# Reading a minibinder's interface with a YwqK family antitoxin

The target is a bacterial YwqK family antitoxin, or possibly one domain of it: MKNQLIISLLIFSVGFSQKEYDINHVLEKKGVYIKKFSDEEVNGSVYQMFGDIKMDLGYIKNGKKEGLWTWWFENGEKKNEGTFKDGKENGLHKWWYENGHKSEERTYKNGKKEGLWTKWYDNGQKGIEGTYKDGLEFGLWTYFYENGQKQIEGIYTDWEKVGKWTYYNEDGSIKEVKEYPFPN

The starting design is a helical minibinder of 67 residues: RRFRDRLDADDLVDLWKAAVRFSPSLDPDDFAAFASRLSRNGGLTVESAREFLRRFLIDAELDELFR

Backbone model:
Amino acid sequence: MKNQLIISLLIFSVGFSQKEYDINHVLEKKGVYIKKFSDEEVNGSVYQMFGDIKMDLGYIKNGKKEGLWTWWFENGEKKNEGTFKDGKENGLHKWWYENGHKSEERTYKNGKKEGLWTKWYDNGQKGIEGTYKDGLEFGLWTYFYENGQKQIEGIYTDWEKVGKWTYYNEDGSIKEVKEYPFPN
Amino acid sequence: RRFRDRLDADDLVDLWKAAVRFSPSLDPDDFAAFASRLSRNGGLTVESAREFLRRFLIDAELDELFR
């Protein structure tokens, strides 16, 4: 019974081993990751070497990124991360400054920008907040001074400014209002 | 002044490369829009490039880029 359990655990351990690939030894060709100098589609985990340190990046399933992917600064802090489904960005993606504060958050749906986008100053204050629909700027967009006061706000529709755009001074008083036509 | 009031194609590429360093979520569709918009609006100028990049860059980044 002990020997059978040990053998079963060893087989189980071997059965969960997966191929590992150095990112510098793979390439993307026509949307599919393959090993350099071969016809082998990548299936397994991918890593990047920073000197002697191995940093895990993510998983590739049948030549396409799948699940959580994380990229790293050389100092070992997260640079950016997000989820992929069948090789396309899907869900929330995040970026950071080297100081550990968030720099951007962006939502994707099936590889296209969709939903909220936020960009921050490196001191942690919001700088830009807006939305996308089917890859294009859409809805209310707000820009901030580093002190947290609104700087600019207005509406985008399909990449274009429309309606009233308000520009503020740092003290919150209105500096200027511009009016943009709605597209025909 | 890093750029003259008028920009050439090399300036456009340099501006975009710097913008991507400031906002790494920018993609090739964003560049195509940048290049197309500037080409239509009376030529390539510092003013028009700065106005377009304000969509994606905060004041500190814009000031650094066009210093």

The site lies mostly across the target's strands. It mixes aromatic residues such as Trp95, Trp117, Tyr121 and Trp159 with charged ones such as Glu104, Arg106, Lys119 and Glu137. Every structure here is predicted, and every verdict on binding is computed from those structures, not measured. Each variant is compared with the parent sequence, the best design so far, and its changes are kept only if it does better.

## 1. F56L and L57F

What happens if the binder's Phe56, in helix 3, and Leu57, in the following loop, trade side chains? Predicted binding is reduced. Leu56 still rests on the target's Trp117 and adds a backbone hydrogen bond to Lys119, while position 57 only grazes the target either way. Binder Asp27 loses its salt bridge to Lys113, but the contacts offer no clear cause.

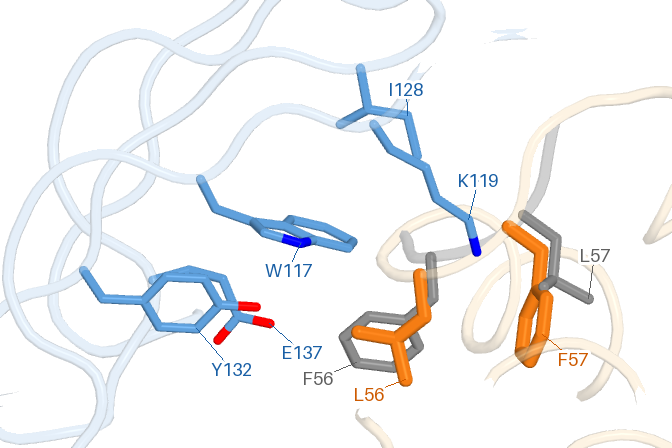
F56L and L57F near Trp117, Lys119 and Ile128, with old side chains gray, new ones orange and target residues blue. Here and below, any dashes link polar atoms that lie close in one sampled model; the text goes by what most predictions agree on, which may be fewer bonds.

## 2. D27K and E61R

Can two acids, one in the first loop and one in helix 4, become bases? The variant is far less likely to bind, by the model. Lys27 trades a salt bridge with the target's Lys113 for one with Glu89, while Arg61 finds nothing to replace the pairing with Lys119. Positive charges near these target lysines plausibly cause trouble.

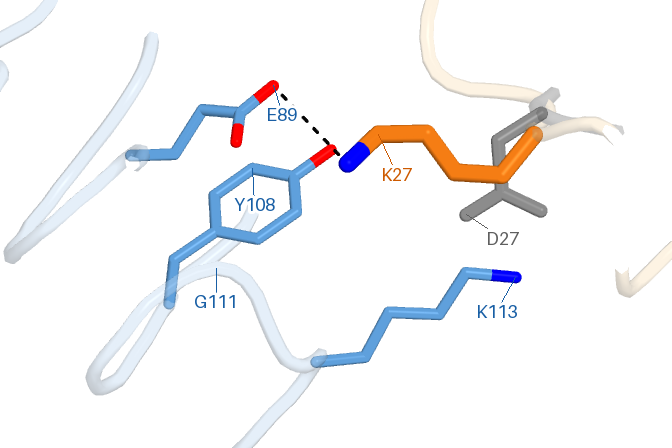
D27K with the target's Glu89, Tyr108 and Lys113.

## 3. E51Q and L57A

What about neutralizing Glu51 in helix 3 and trimming Leu57? Predicted binding falls sharply, and the model cannot place the binder with confidence. Glutamine cannot reproduce Glu51's salt bridge to the target's Lys161. Leu57 had little target contact but may support the binder's own shape. Either change could be responsible.

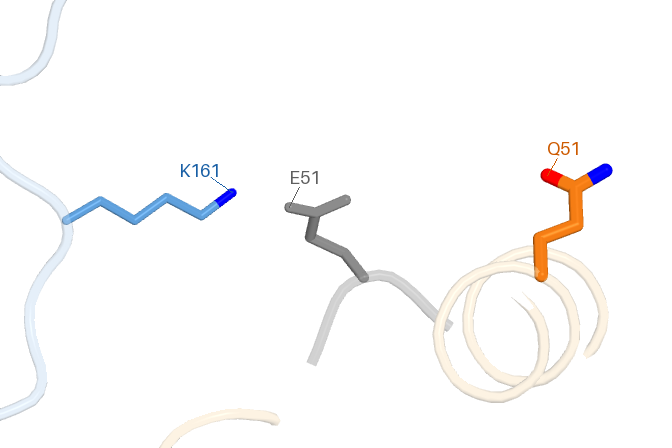
E51Q, laid onto the parent's pose, beside the target's Lys161.

## 4. F52W and R55I

How does helix 3 fare with tryptophan at 52 and isoleucine at 55? Predicted binding is essentially unchanged. Arg55 had paired with the target's Glu137, lain against Tyr156 and hydrogen-bonded to the backbone of Trp159. Ile55 instead packs against Glu137, Trp141 and Tyr156, and binder Arg37 takes up Glu137, which may compensate. Trp52 makes no lasting contact. Glu51's salt bridge also disappears, so it seems dispensable here.

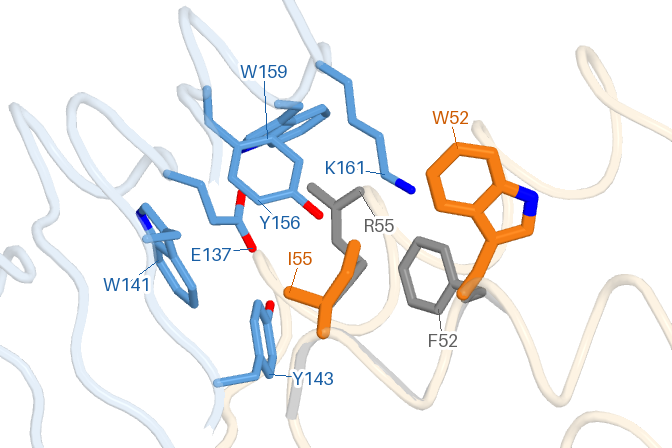
R55I and F52W among the target's Glu137, Trp141, Tyr156 and Trp159.

## 5. R37V and R54Y

Suppose Arg37 in helix 2 becomes valine and Arg54 in helix 3 becomes tyrosine? The pair is computed to be unfavorable. Arg37 had lain against the target's Trp159 and paired with Glu160, and short, uncharged valine does neither. Tyr54 turns a glancing contact with Ile152 into packing, apparently too little in return.

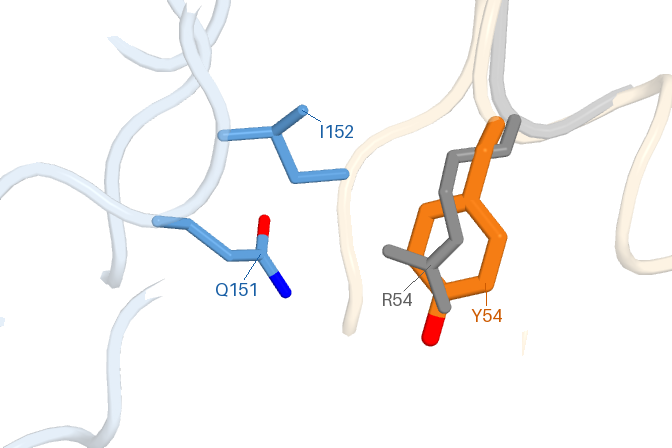
R54Y beside the target's Gln151 and Ile152.

## 6. D27N and R54L

What follows from asparagine at loop position 27 and leucine at 54? The model rates this variant less likely to bind. Neutral Asn27 gives up the salt bridge to the target's Lys113. Leu54 gains packing and a backbone hydrogen bond with Tyr143, but binder Phe56 comes off Trp117. A new contact need not mean a better interface.

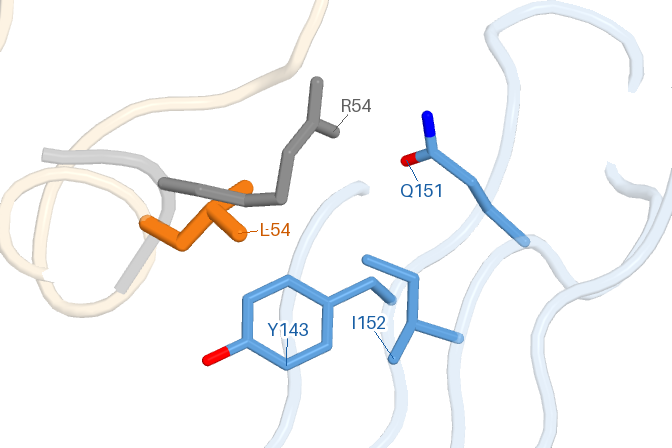
R54L with the target's Tyr143, Gln151 and Ile152.

## 7. F52Y and R54E

Does it matter if helix 3 gains a hydroxyl at 52 and reverses its charge at 54? Predicted binding stays about the same. Like their predecessors, Tyr52 only brushes the target's Trp159 and Glu54 only brushes Tyr143. The salt bridges of binder Asp27 and Glu51 both vanish, suggesting that neither is essential.

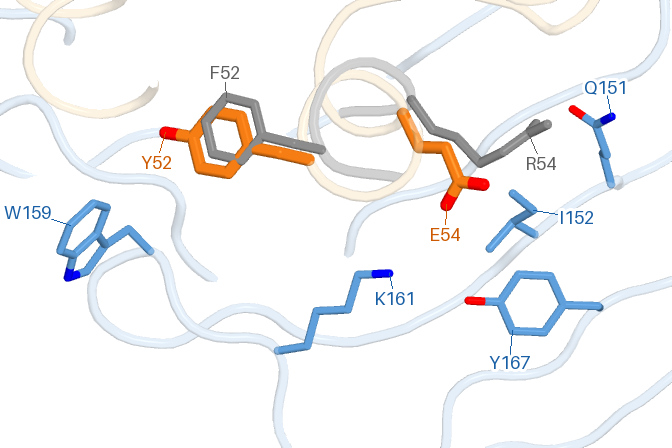
R54E and F52Y near the target's Gln151, Ile152, Trp159 and Lys161.

## 8. A33G and I58L

What if Ala33 in helix 2 loses its methyl group and Ile58, in the loop before helix 4, becomes leucine? Predicted binding is improved, and this becomes the parent sequence. Gly33 lets go of the target's Trp159, while Leu58 fills the same patch as isoleucine: Lys119, Tyr121, Gly127 and Ile128.

Elsewhere, binder Ser25 adds hydrogen bonds to Tyr108 and Trp117, Arg37 switches from Glu160 to Glu137, and both salt bridges to Lys113 go. The binder may be settling into a better position, though neither change can be credited alone.

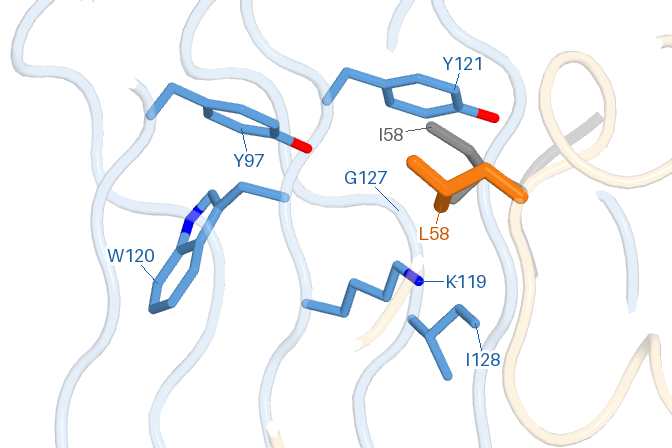
I58L among the target's Lys119, Tyr121, Gly127 and Ile128.

## 9. D10S and N41S

What do serines do at position 10 in helix 1 and position 41 in helix 2? The variant is more likely to bind, by the model, so both join Gly33 and Leu58 in the parent sequence. Position 10 has no steady target contact before or after. Ser41 largely withdraws from the target's Trp159, where Asn41 had packed, and binder Phe52 now packs there. The smaller side chain may make room for that aromatic contact.

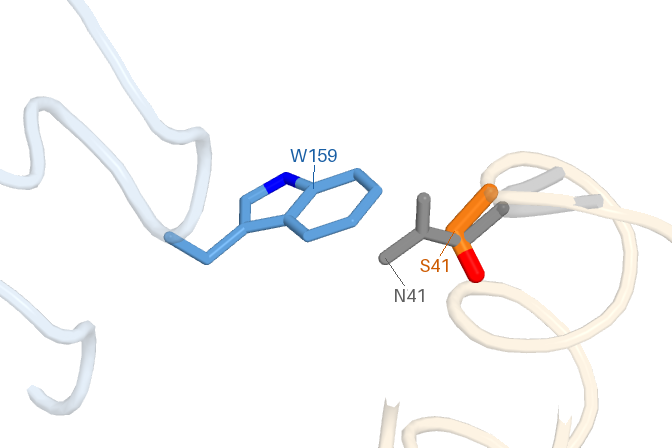
N41S beside the target's Trp159.

## 10. R55N and F56E

Can helix 3 take asparagine at 55 and glutamate at 56? Predicted binding is greatly reduced, and no reliable pose emerges. Asparagine lacks the charge and length that Arg55 uses against the target's Glu137 and Tyr156. Glutamate replaces a hydrophobic ring with an acid near Trp117 and Glu137, probably a further cost.

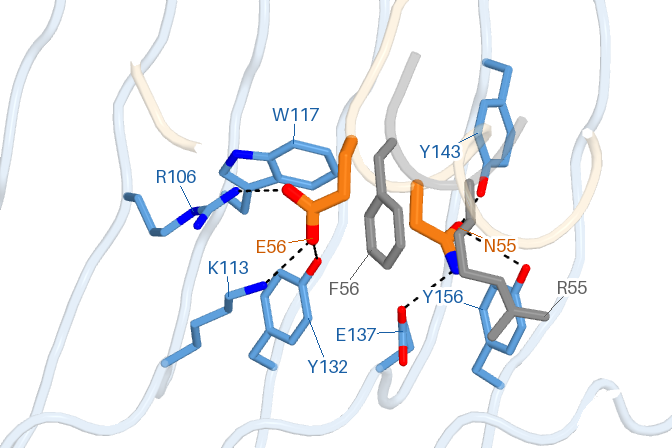
R55N and F56E near the target's Trp117, Glu137 and Tyr156.

## 11. P24T and L58H

How do the loops respond to threonine at 24 and histidine at 58? Together they are computed to be strongly unfavorable. Thr24 keeps proline's contact with the target's Trp95 and adds hydrogen bonds to Glu104 and Arg106, but neighboring Ser25 loses bonds to Glu104 and Trp117. His58 bonds to Tyr97 and the Trp120 backbone while leaving Gly127 and Ile128. The new polar contacts seem poor substitutes for a stiff loop and hydrophobic packing.

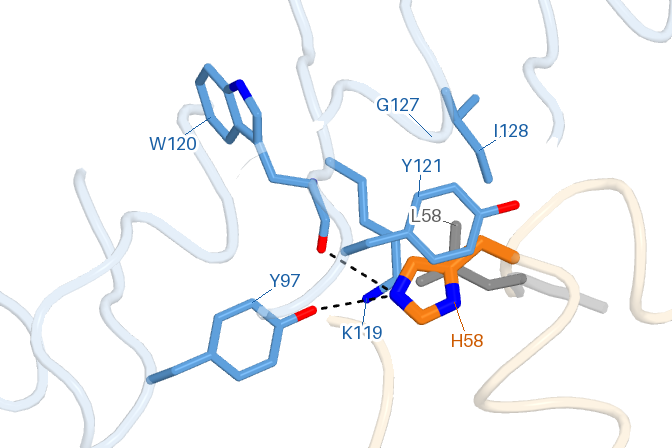
L58H with the target's Tyr97, Lys119, Trp120 and Tyr121.

## 12. F22W and R55Y

What about tryptophan at 22 in helix 1, with tyrosine at 55? This variant is much less likely to bind, by the model. Trp22 preserves the backbone hydrogen bond to the target's Lys119. Tyr55 packs against Glu137, Tyr156 and Trp159 but forms no salt bridge, while binder Phe52 leaves Trp159 and Ser25 leaves Trp117. Isoleucine was tolerated at 55 in an earlier parent, so bulk at either position may matter more than the lost charge.

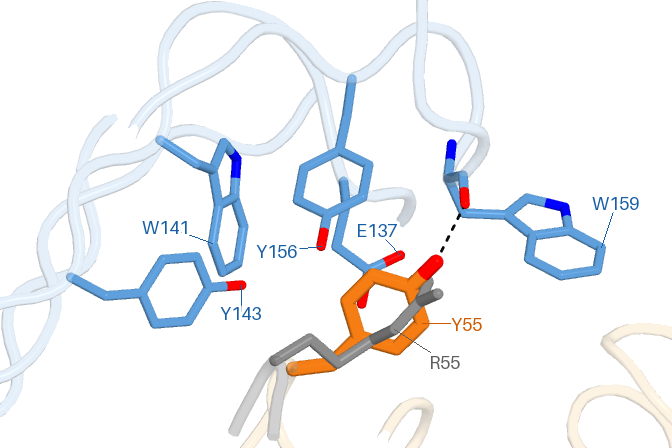
R55Y among the target's Glu137, Tyr156 and Trp159.

## 13. R54H and L58I

What if position 58 returns to isoleucine while Arg54 becomes histidine? Predicted binding drops steeply. Ile58 touches the same target residues as leucine, and His54 gains packing on Tyr143. Yet binder Ser25 loses bonds to Glu104 and Trp117, and Arg40 leaves Trp159. This fits a preference for leucine over isoleucine, although His54 could share the blame.

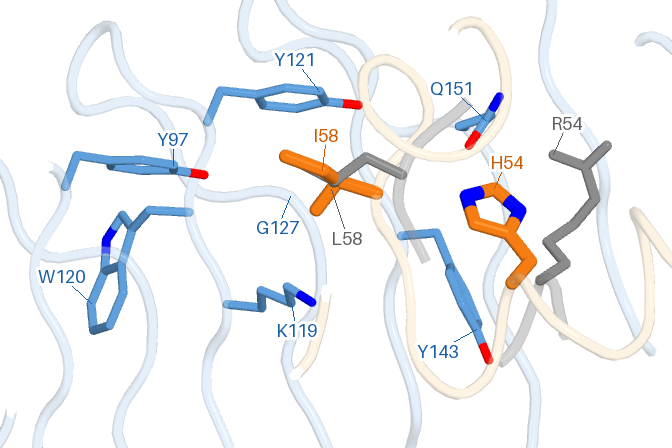
L58I and R54H near the target's Lys119, Tyr121 and Tyr143.

## 14. L26F and L58F

How do phenylalanines fare in place of the loop leucines at 26 and 58? Predicted binding hardly moves, so the parent sequence stays. Phe26 packs against the target's Arg106 and Trp117, where leucine only skimmed Arg106. Phe58 covers leucine's patch plus Trp120. These gains may be offset as binder Phe52 leaves Trp159 and Ser23 exchanges Glu104 for Lys119.

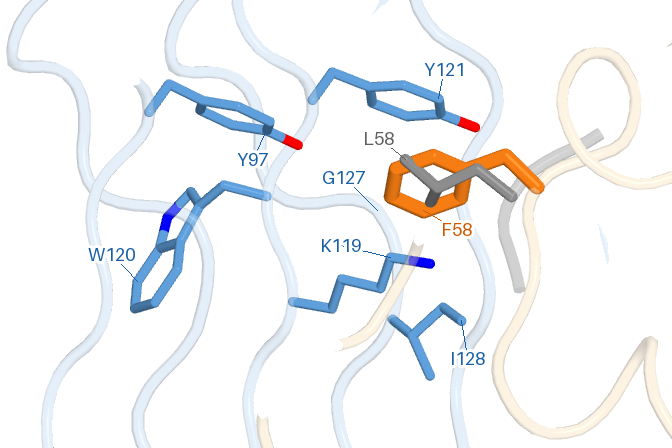
L58F with the target's Lys119, Trp120, Tyr121 and Ile128.

## 15. R37I and R55A

Can isoleucine and alanine stand in for the arginines of helices 2 and 3 at 37 and 55? The model finds the combination highly unfavorable. Ile37 has no steady contact and Ala55 only glancing ones, so the target's Glu137 loses both salt bridges. Packing on Trp159 by binder residues 37, 40 and 52 goes too. Variant 4 kept Arg37 and a larger side chain at 55, which may explain its milder outcome.

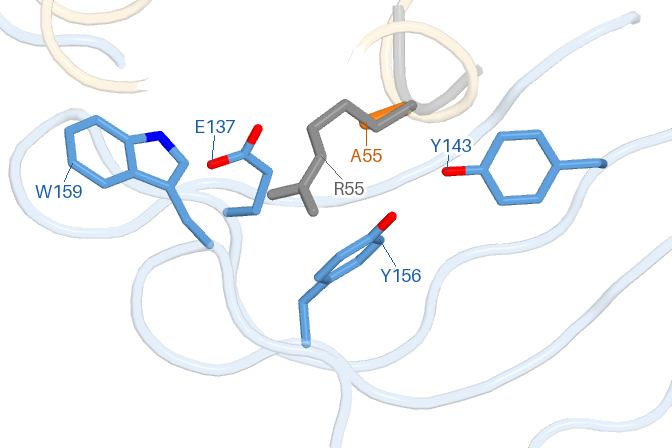
R55A near the target's Glu137, Tyr156 and Trp159.

## 16. S23M and A60V

What comes of methionine at loop position 23 and valine at 60 in helix 4? Predicted binding is much reduced. Val60 newly reaches the target's Tyr121, and Met23 packs on Trp117 but forfeits serine's hydrogen bond to Glu104. Binder Ser25 also loses bonds to Glu104 and Trp117, suggesting that the added bulk disturbs this polar network.

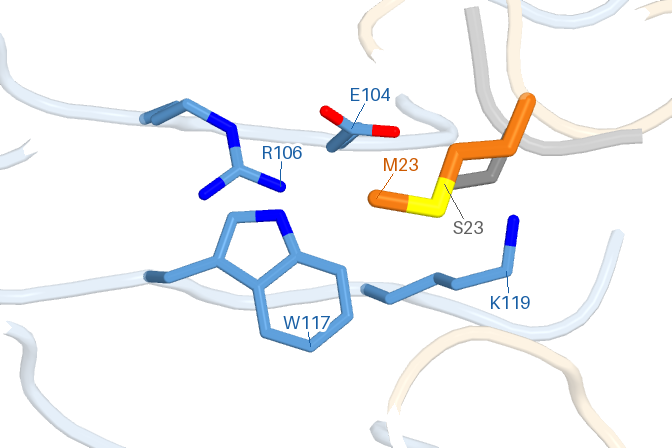
S23M among the target's Glu104, Arg106, Trp117 and Lys119.

## 17. S25Y and F56Y

What if loop residue Ser25 and helix 3 residue Phe56 both become tyrosine? Binding becomes far less likely, by the model. Ser25 had hydrogen-bonded to the target's Glu104, Arg106, Tyr108 and Trp117. Tyr25 loses all those bonds, lying instead against Arg106, Lys113 and Tyr132 and bonding to Lys113. Tyr56 gains contacts with Trp117 and Glu137, so the lost serine network is the likelier cause.

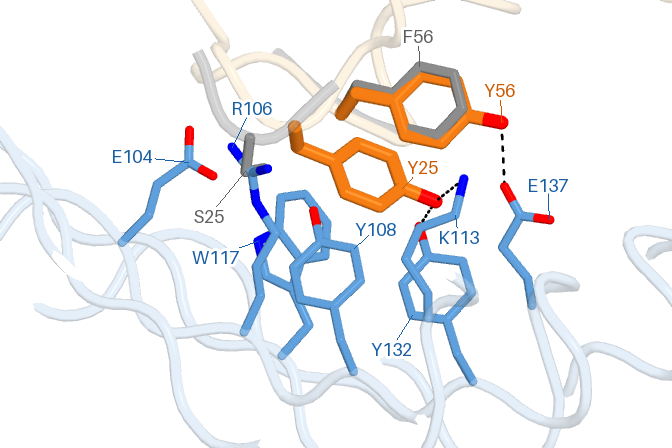
S25Y and F56Y near the target's Glu104, Arg106, Lys113, Trp117 and Glu137.

## 18. D59S and E61H

How does helix 4 fare with serine and histidine in place of the acids at 59 and 61? Predicted binding is reduced. Ser59 preserves the hydrogen bond to the target's Gln151, but His61 loses the Lys119 salt bridge, echoing variant 2. Binder Ser25 and Arg37 also shed contacts, so the cost may be shared.

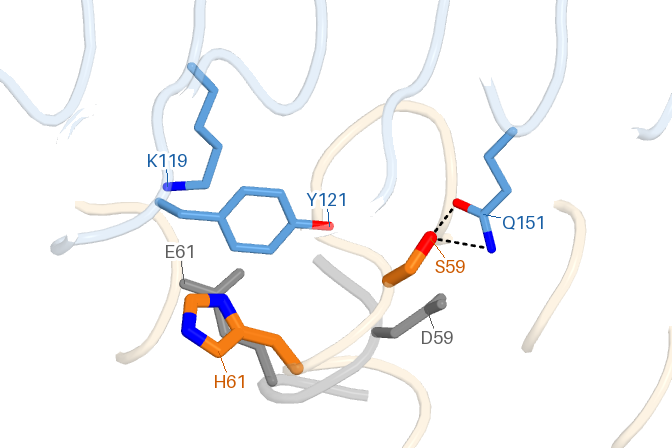
D59S and E61H with the target's Lys119, Tyr121 and Gln151.

## What this target wants

The best design is variant 9, carrying D10S, A33G, N41S and I58L: RRFRDRLDASDLVDLWKAAVRFSPSLDPDDFAGFASRLSRSGGLTVESAREFLRRFLLDAELDELFR

It is far more likely to bind than the starting design, by the model, and its interface is predicted with confidence.

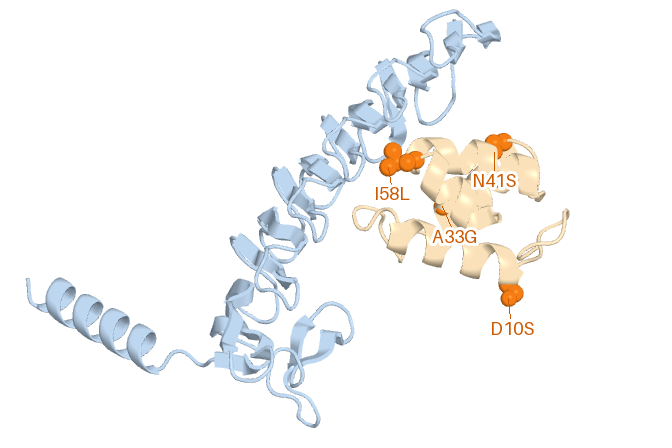
The final complex, with the target pale blue, the binder pale orange and the side chains that differ from the start as orange spheres.

Because the changes came in pairs, preferences at single positions are inferences. The predictions favor a compact Ser23, Pro24, Ser25 loop against the target's Trp95, Glu104 and Arg106, with Ser25 also bonding to Tyr108 and Trp117. They favor a hydrophobic residue at binder position 58, leucine or perhaps phenylalanine, over the target's Lys119, Tyr121, Gly127 and Ile128, with an acid at 61 to pair with Lys119.

Around the target's Glu137 and Trp159, they favor binder arginines at 37 and 55, though isoleucine at 55 is tolerated in one setting. Small residues at 33 and 41 accompany packing on Trp159 by Arg40 and Phe52. Salt bridges to the target's Lys113 and Lys161 appear optional.

The predictions argue against bulky residues at binder positions 23 and 25, histidine at 58, losing the acid at 61, and removing both arginines. Extra contacts are generally not favored when they come at the expense of Ser25's hydrogen bonds.